The starting design was a nanobody set against pyridoxamine 5'-phosphate oxidase from Chloroflexota, or possibly one domain of that enzyme. All structures and binding outcomes here were computed, and none was measured. Numbering runs sequentially along each chain, without an antibody scheme.

Target sequence: MWSSARLTEYIQRRLLQEKIIWVATVRPNGAPHLTPVWFVWHADRLYICISPTSRKARNLASNPRVALSLEDGRNVVIVEGVAEPANSEERASVAALFLDKYDWDILTDTTYTLLLRIVPEKFMAWGDEAQAEQNKKEVDKR

Starting nanobody: QVQLVETGGGLVQPGGSLRLSCTASGFSISDYDMTWYRQAPGKQRELVAVIGLSDGRTNYTDSVRGRFTISRDNTKNMVYLQMNSLKPEDTAVYYCNVFVGKSWGQGTQVTVSS

Predicted starting complex, target first:
């Protein structure tokens, strides 16, 4: 089960609105790797589109586990999960979202040709905004 | 049941050629980017080549670019790797899969030796 409904709504709003997420992957030797990516949030999944020859693609081929963080270190949102291959139906739906969010047509891109689905296993969020979202329900009851 | 069966490996001299085949069952490869990987003794499995869905866009790791060609036949549910100008460092067990797949076949051994 996730955290409270308010915190869940807050996390999803941040994932819909924010333009950059940092993705951590693990090299075959166990060393960390961290890079920023563009992403979309859709149907309770996070999608990234990467180069098949990038370090992160090679890391994911051997270990599909990821941790991701939005950029703001004061109002933190972290996602931990597992990368999976995306299928052709998802690609069509997700491509419209990348076009809308970034003016980027992933269907015609010749460099970033691998679409991956990140299945979240854990969300973490903290900071003044997250606390304020949780407090709204308590105030409204009064 | 997802299965991947790799064939076509063998012993070949440096400079020679081999064509690997991968037969997939239990899913349609037309829905996925398909990938060849290889694993040399004592090393981690590494990505060799990727081919996009039905549009056939390809990409390769630098050490094989210009020598290897990945292709697919969606109607037969098969993926291929044409390997030319083989070098001793190409010696490995070769596997096919979807990118970030969980089910692995037995692979096919390629040995390049003078």

In CDR1, Asp31 hydrogen-bonded to the target's Ser88, Tyr32 lay along its Pro85 to Asn87, and Asp33 formed a salt bridge with its Arg91. In CDR2, Leu53 rested on the target's Ser88 and Arg91, while Arg57 hydrogen-bonded to the backbone of its Leu107 to Asp109. CDR3 met a largely nonpolar surface, with Val98 on the target's Pro85, Phe99 on its Ala57, Leu114 and Leu116, and Val100 on its Leu60 and Pro64.

The first design swapped Tyr32 to Phe and Lys102 to Gly, and was predicted to bind far worse. Tyr32 had covered the target's Pro85 to Asn87, and Lys102 in CDR3 had grazed its Glu84, but the variant could not be placed reliably. The lost hydroxyl, the lost charge or a looser CDR3 could each have been responsible.

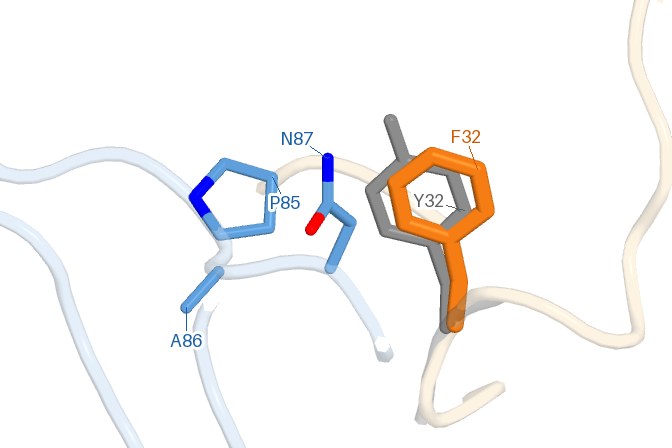
Tyr32 to Phe, overlaid on the earlier pose near target Pro85, Ala86 and Asn87, with the old side chain gray, the new one orange and target residues blue. Throughout, dashed lines are the polar contacts of just the one model drawn; the description keeps to bonds found in a majority of the models.

Swapping Ser54 to Asn and Arg57 to Lys in CDR2 gave a design predicted to bind better. Ser54 had made no lasting contact, whereas Asn54 touched the target's Leu107 and hydrogen-bonded to its backbone. Lys57 gave up arginine's backbone bonds and leaned on the target's Thr110. Framework Gln44 also gained hydrogen bonds to the target's Pro28 backbone and Ser62. The longer amide at 54 may have taken over part of arginine's role, though neither swap was tested alone. Both were carried forward into the running best.

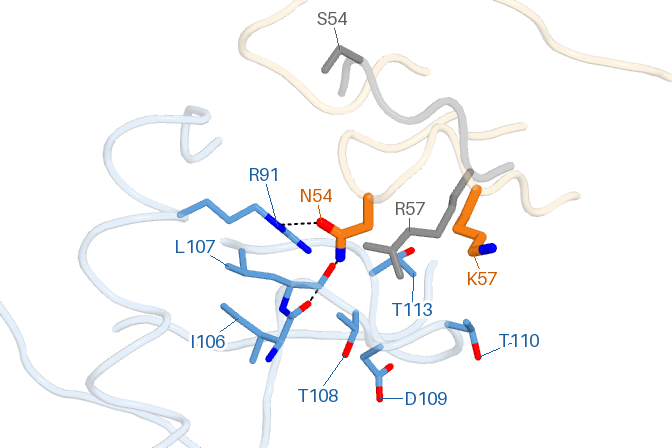
Ser54 to Asn and Arg57 to Lys beside target residues Ile106 to Thr110.

With Asp33 to Leu and Val100 to Met, predicted binding was far worse. In the running best, Asp33 touched the target's Leu114, and Val100 only skimmed the patch around its Leu60, Pro64 and Pro85. No dependable pose emerged, so extra hydrophobic bulk had not helped, at least in this combination.

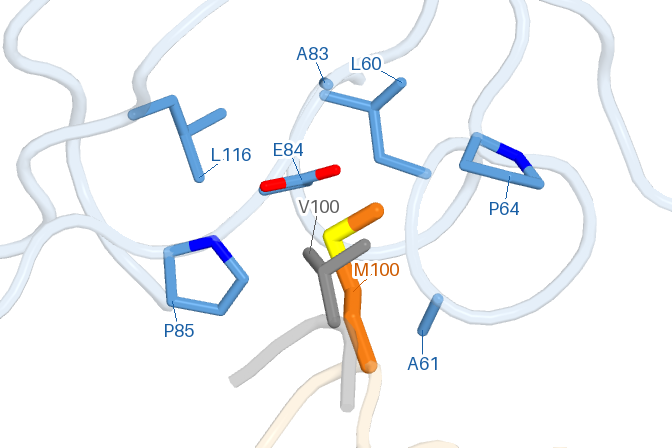
Val100 to Met among target Leu60, Pro64, Ala83, Pro85 and Leu116.

Leu53 to Asn, on its own, was predicted to bind far worse. Leucine had rested against the target's Ser88, and with asparagine the placement became uncertain. The two side chains are similar in size, which suggested that nonpolar character mattered here.

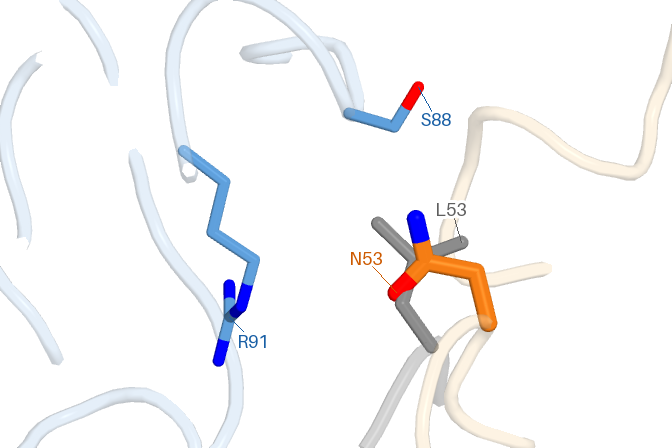
Leu53 to Asn, overlaid on the earlier pose beside target Ser88 and Arg91.

The next design combined Ser30 to Asp with Asp33 to Gln, and the prediction was for far worse binding. Ser30 had brushed the target's Ser88 and Asp33 had met its Leu114, but the new complex had no trustworthy arrangement. Moving the negative charge along CDR1 may have left the target's Arg91 without a nearby partner.

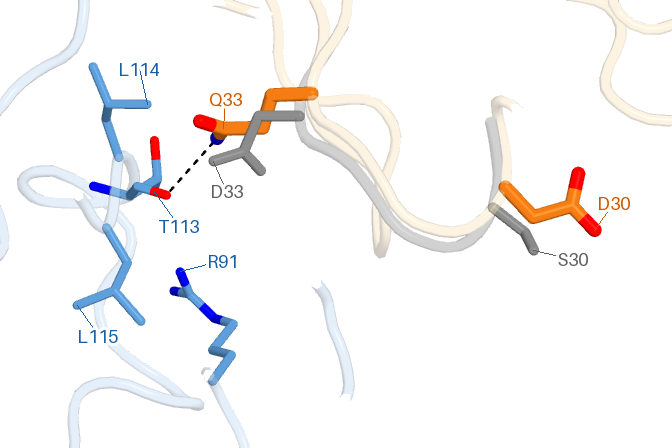
Ser30 to Asp and Asp33 to Gln, with target Arg91, Thr113, Leu114 and Leu115.

Leu53 to Ile left predicted binding about the same. Isoleucine sat against the target's Ser88 just as leucine had, consistent with a site that accepted differently branched hydrocarbons. The running best kept leucine.

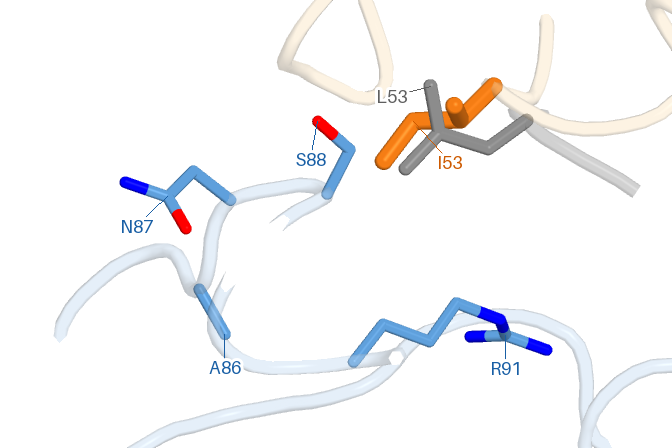
Leu53 to Ile near target Asn87, Ser88 and Arg91.

A design with Asp31 to Thr was predicted to bind worse. Asp31 had held the target's Ser88 through both a backbone-to-backbone hydrogen bond and a further hydrogen bond, and the variant's pose was unreliable. Ser88 lies in a helix, and a carboxylate probably accepted a bond there better than threonine's short, neutral side chain could.

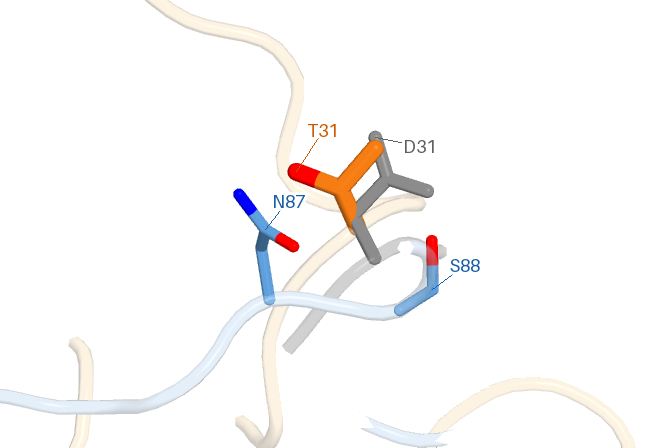
Asp31 to Thr next to target Asn87 and Ser88.

Leu53 to Val together with Val100 to Pro was predicted to bind far better. Position 53 shifted its contact from the target's Ser88 to Arg91. Where Val100 had made only glancing contact, Pro100 settled onto the target's Ala83, Glu84, Pro85 and Leu116. Phe99 gained the target's Leu60 and Ala61 but left its Ile50, Lys102 reached its Pro85, and Gln44 lost its new hydrogen bonds. Proline restricts the backbone and may have held CDR3 in a shape that fitted, although the credit could not be divided. Both swaps entered the running best.

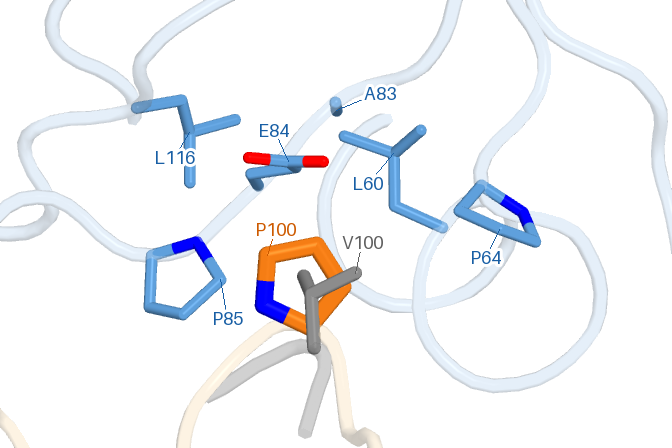
Val100 to Pro against target Ala83, Glu84, Pro85 and Leu116.

Swapping Lys57 to Glu and Phe99 to Met made predicted binding far worse. Lys57 was by then only just in reach of the target's Thr110, while Phe99 spanned its Ala57, Leu60, Ala61, Leu114 and Leu116. The variant found no convincing position. Flexible methionine may have filled that site less well than a flat ring, but the charge reversal could also have contributed.

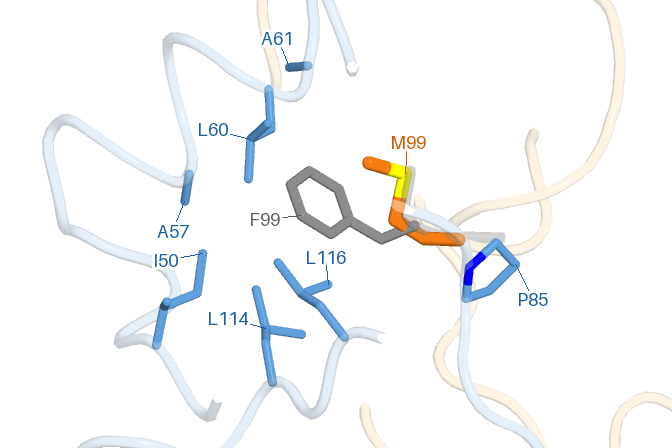
Phe99 to Met, overlaid on the earlier pose among target Ala57, Leu60, Ala61, Leu114 and Leu116.

Far worse binding was predicted for Val98 to His with Pro100 to Tyr. Val98 had touched the target's Pro85, and Pro100 had fitted against its Ala83 to Pro85 and Leu116. With larger, more polar rings on both sides of Phe99, the pose was in doubt, perhaps because CDR3 was crowded off the surface.

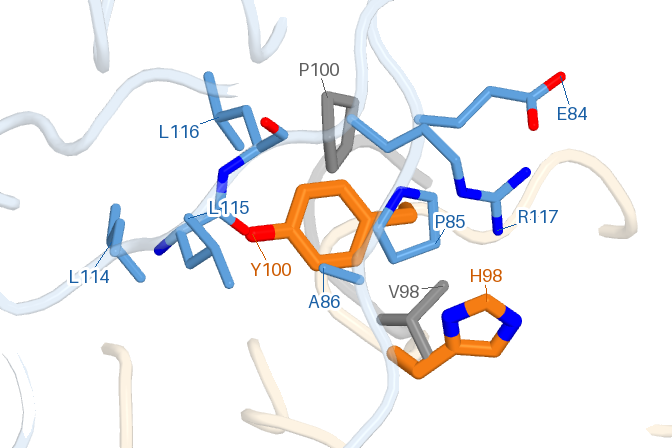
Val98 to His and Pro100 to Tyr, overlaid on the earlier pose near target Glu84, Pro85 and Leu116.

The design carrying Asp33 to Ser and Phe99 to Leu was predicted to bind far worse. In the running best, Asp33 again formed its salt bridge with the target's Arg91, which neutral serine could not do. Leucine also offered less surface than phenylalanine to the target's Leu114 and Leu116. Either loss might explain why no clear binding mode remained.

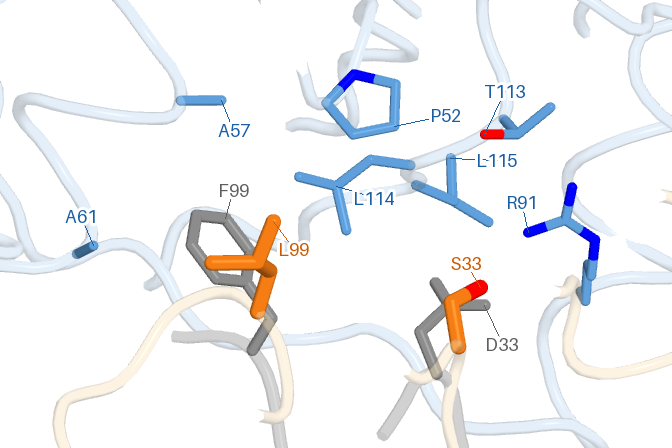
Asp33 to Ser and Phe99 to Leu, with target Ala57, Ala61, Arg91 and Leu114.

Val98 to Leu, a single swap, was predicted to bind better. Leucine kept valine's contact with the target's Pro85. Pro100 now also reached the target's Pro64, while the binder's Val50 drew away from the target's Pro52. The longer nonpolar side chain may have seated CDR3 more snugly, and it became part of the running best.

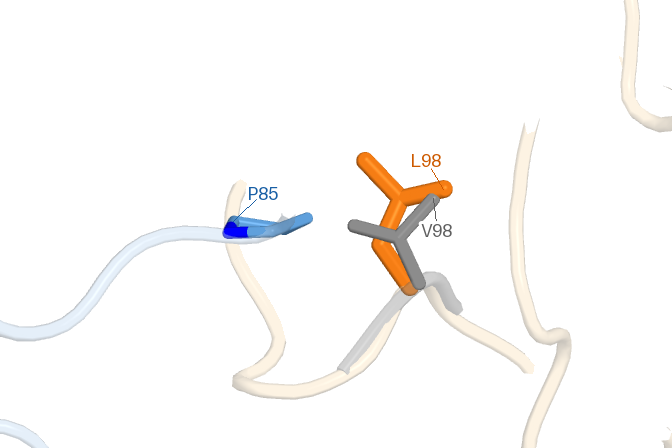
Val98 to Leu beside target Pro85.

When the only swap was Phe99 to His, the design was predicted to bind far worse. Phenylalanine had bridged the target's Ala57, Leu60 and Ala61 in a helix and its Leu114 and Leu116 in a strand. Histidine gave no reliable pose. A ring alone was apparently not enough, probably because this one was smaller and brought polar nitrogens among hydrocarbon side chains.

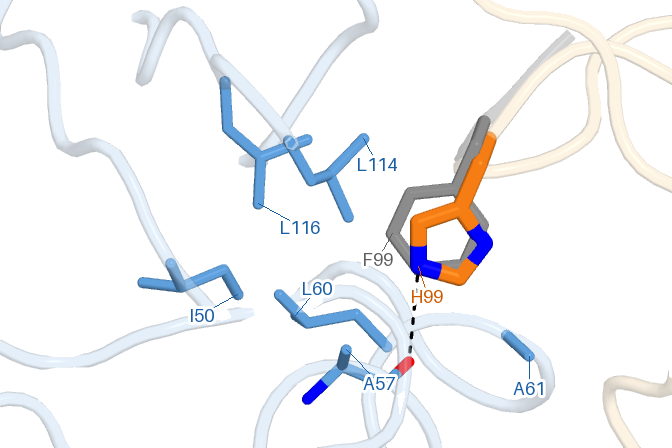
Phe99 to His among target Ala57, Leu60, Ala61, Leu114 and Leu116.

Pairing Phe99 to Ser with Lys102 to Asp led to far worse predicted binding. Lys102 had been forming a salt bridge with the target's Glu84 and touching its Pro85. Aspartate would be expected to repel that glutamate, and serine would leave the phenylalanine site mostly empty. The model could not settle on a complex.

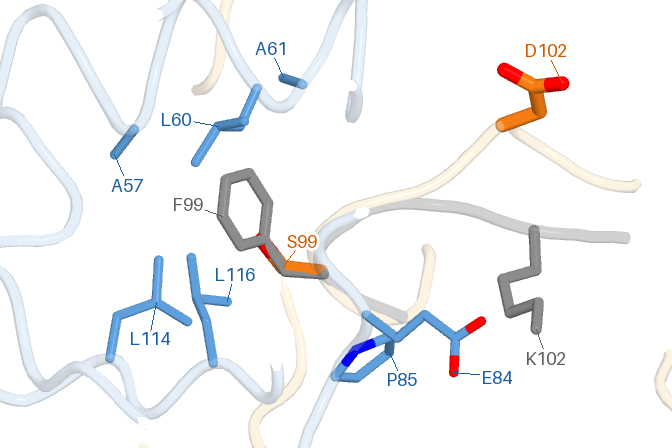
Phe99 to Ser and Lys102 to Asp, with target Leu60, Glu84, Pro85, Leu114 and Leu116.

Pro100 to Leu was predicted to bind far worse. Leucine kept the target's Ala83, Glu84 and Leu116 and added its Leu60, but lost its Pro64 and Pro85. The effects spread along CDR3, as Phe99 left the target's Leu60 and Ala61, and Lys102 left its Pro85. This isolated swap suggested that proline's compact, rigid ring helped position its neighbours.

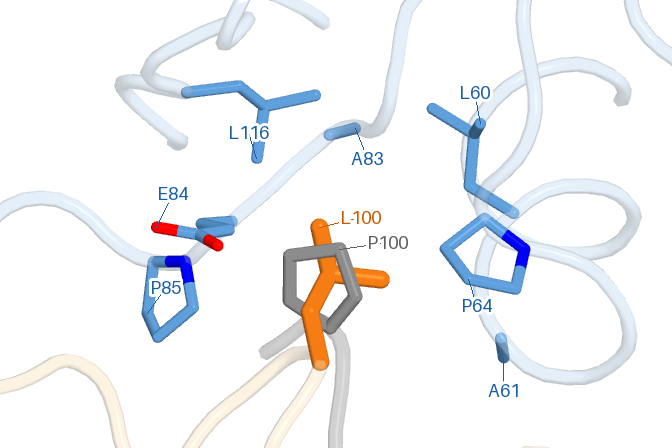
Pro100 to Leu near target Leu60, Pro64, Ala83, Glu84, Pro85 and Leu116.

For Val50 to Ser with Phe99 to Val, the prediction was far worse binding. In CDR2, Ser50 rested on the target's Pro52, which Val50 had only brushed. Val99, however, kept just the target's Leu114 from phenylalanine's broad footprint. Pro100 traded the target's Leu116 for Leu60, and Lys102 lost its salt bridge with the target's Glu84. Valine was probably too short to anchor the loop, though Ser50 may have shared the blame.

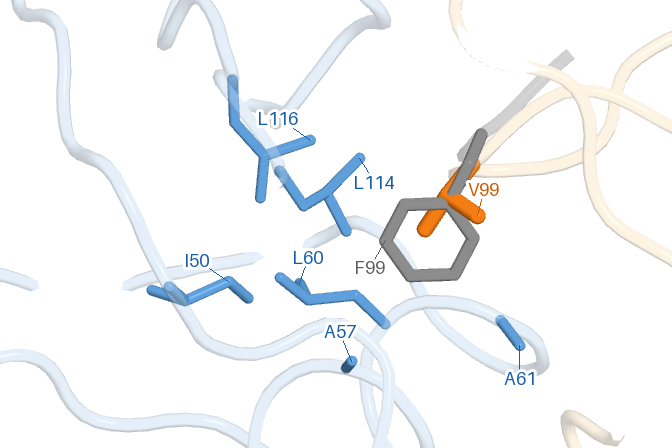
Phe99 to Val among target Ala57, Leu60, Ala61, Leu114 and Leu116.

The best design overall carried Leu53 to Val, Ser54 to Asn, Arg57 to Lys, Val98 to Leu and Val100 to Pro. It was predicted to bind far better than the start, with a confidently modelled interface.

Final nanobody: QVQLVETGGGLVQPGGSLRLSCTASGFSISDYDMTWYRQAPGKQRELVAVIGVNDGKTNYTDSVRGRFTISRDNTKNMVYLQMNSLKPEDTAVYYCNLFPGKSWGQGTQVTVSS

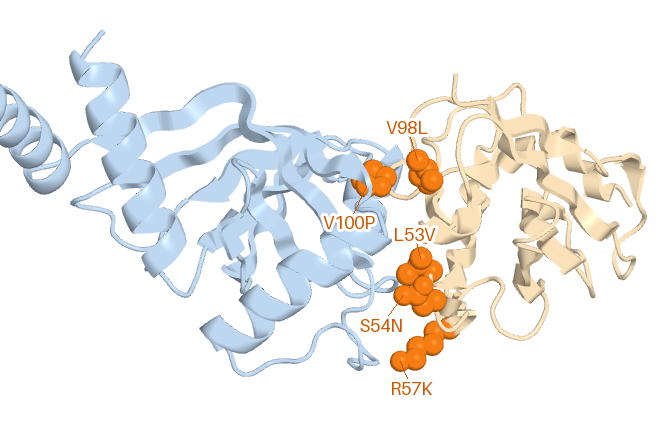
The whole final complex, with the target pale blue, the binder pale orange and side chains that differ from the start as orange spheres.

The predictions favored a closely fitting, nonpolar CDR3. They preferred phenylalanine at binder position 99, between the target's Ala57, Leu60, Ala61, Leu114 and Leu116, proline at 100 over its Pro64 and Ala83 to Pro85, and leucine at 98 against its Pro85. In CDR2 they favored an aliphatic residue at 53 near the target's Ser88 and Arg91. Asn54 and Lys57 helped as a pair, but neither was a main contact in the final model.

Around that core, the favored design kept Asp31 hydrogen-bonded to the target's Ser88, Tyr32 along its Pro85 to Asn87, Asp33 paired with its Arg91 and Lys102 paired with its Glu84. The evidence for positions 32, 33 and 102 came only from combined swaps. The predictions argued against smaller or polar residues at 99, bulkier ones at 100, a polar amide at 53, and removing the charges at 31, 33 and 102.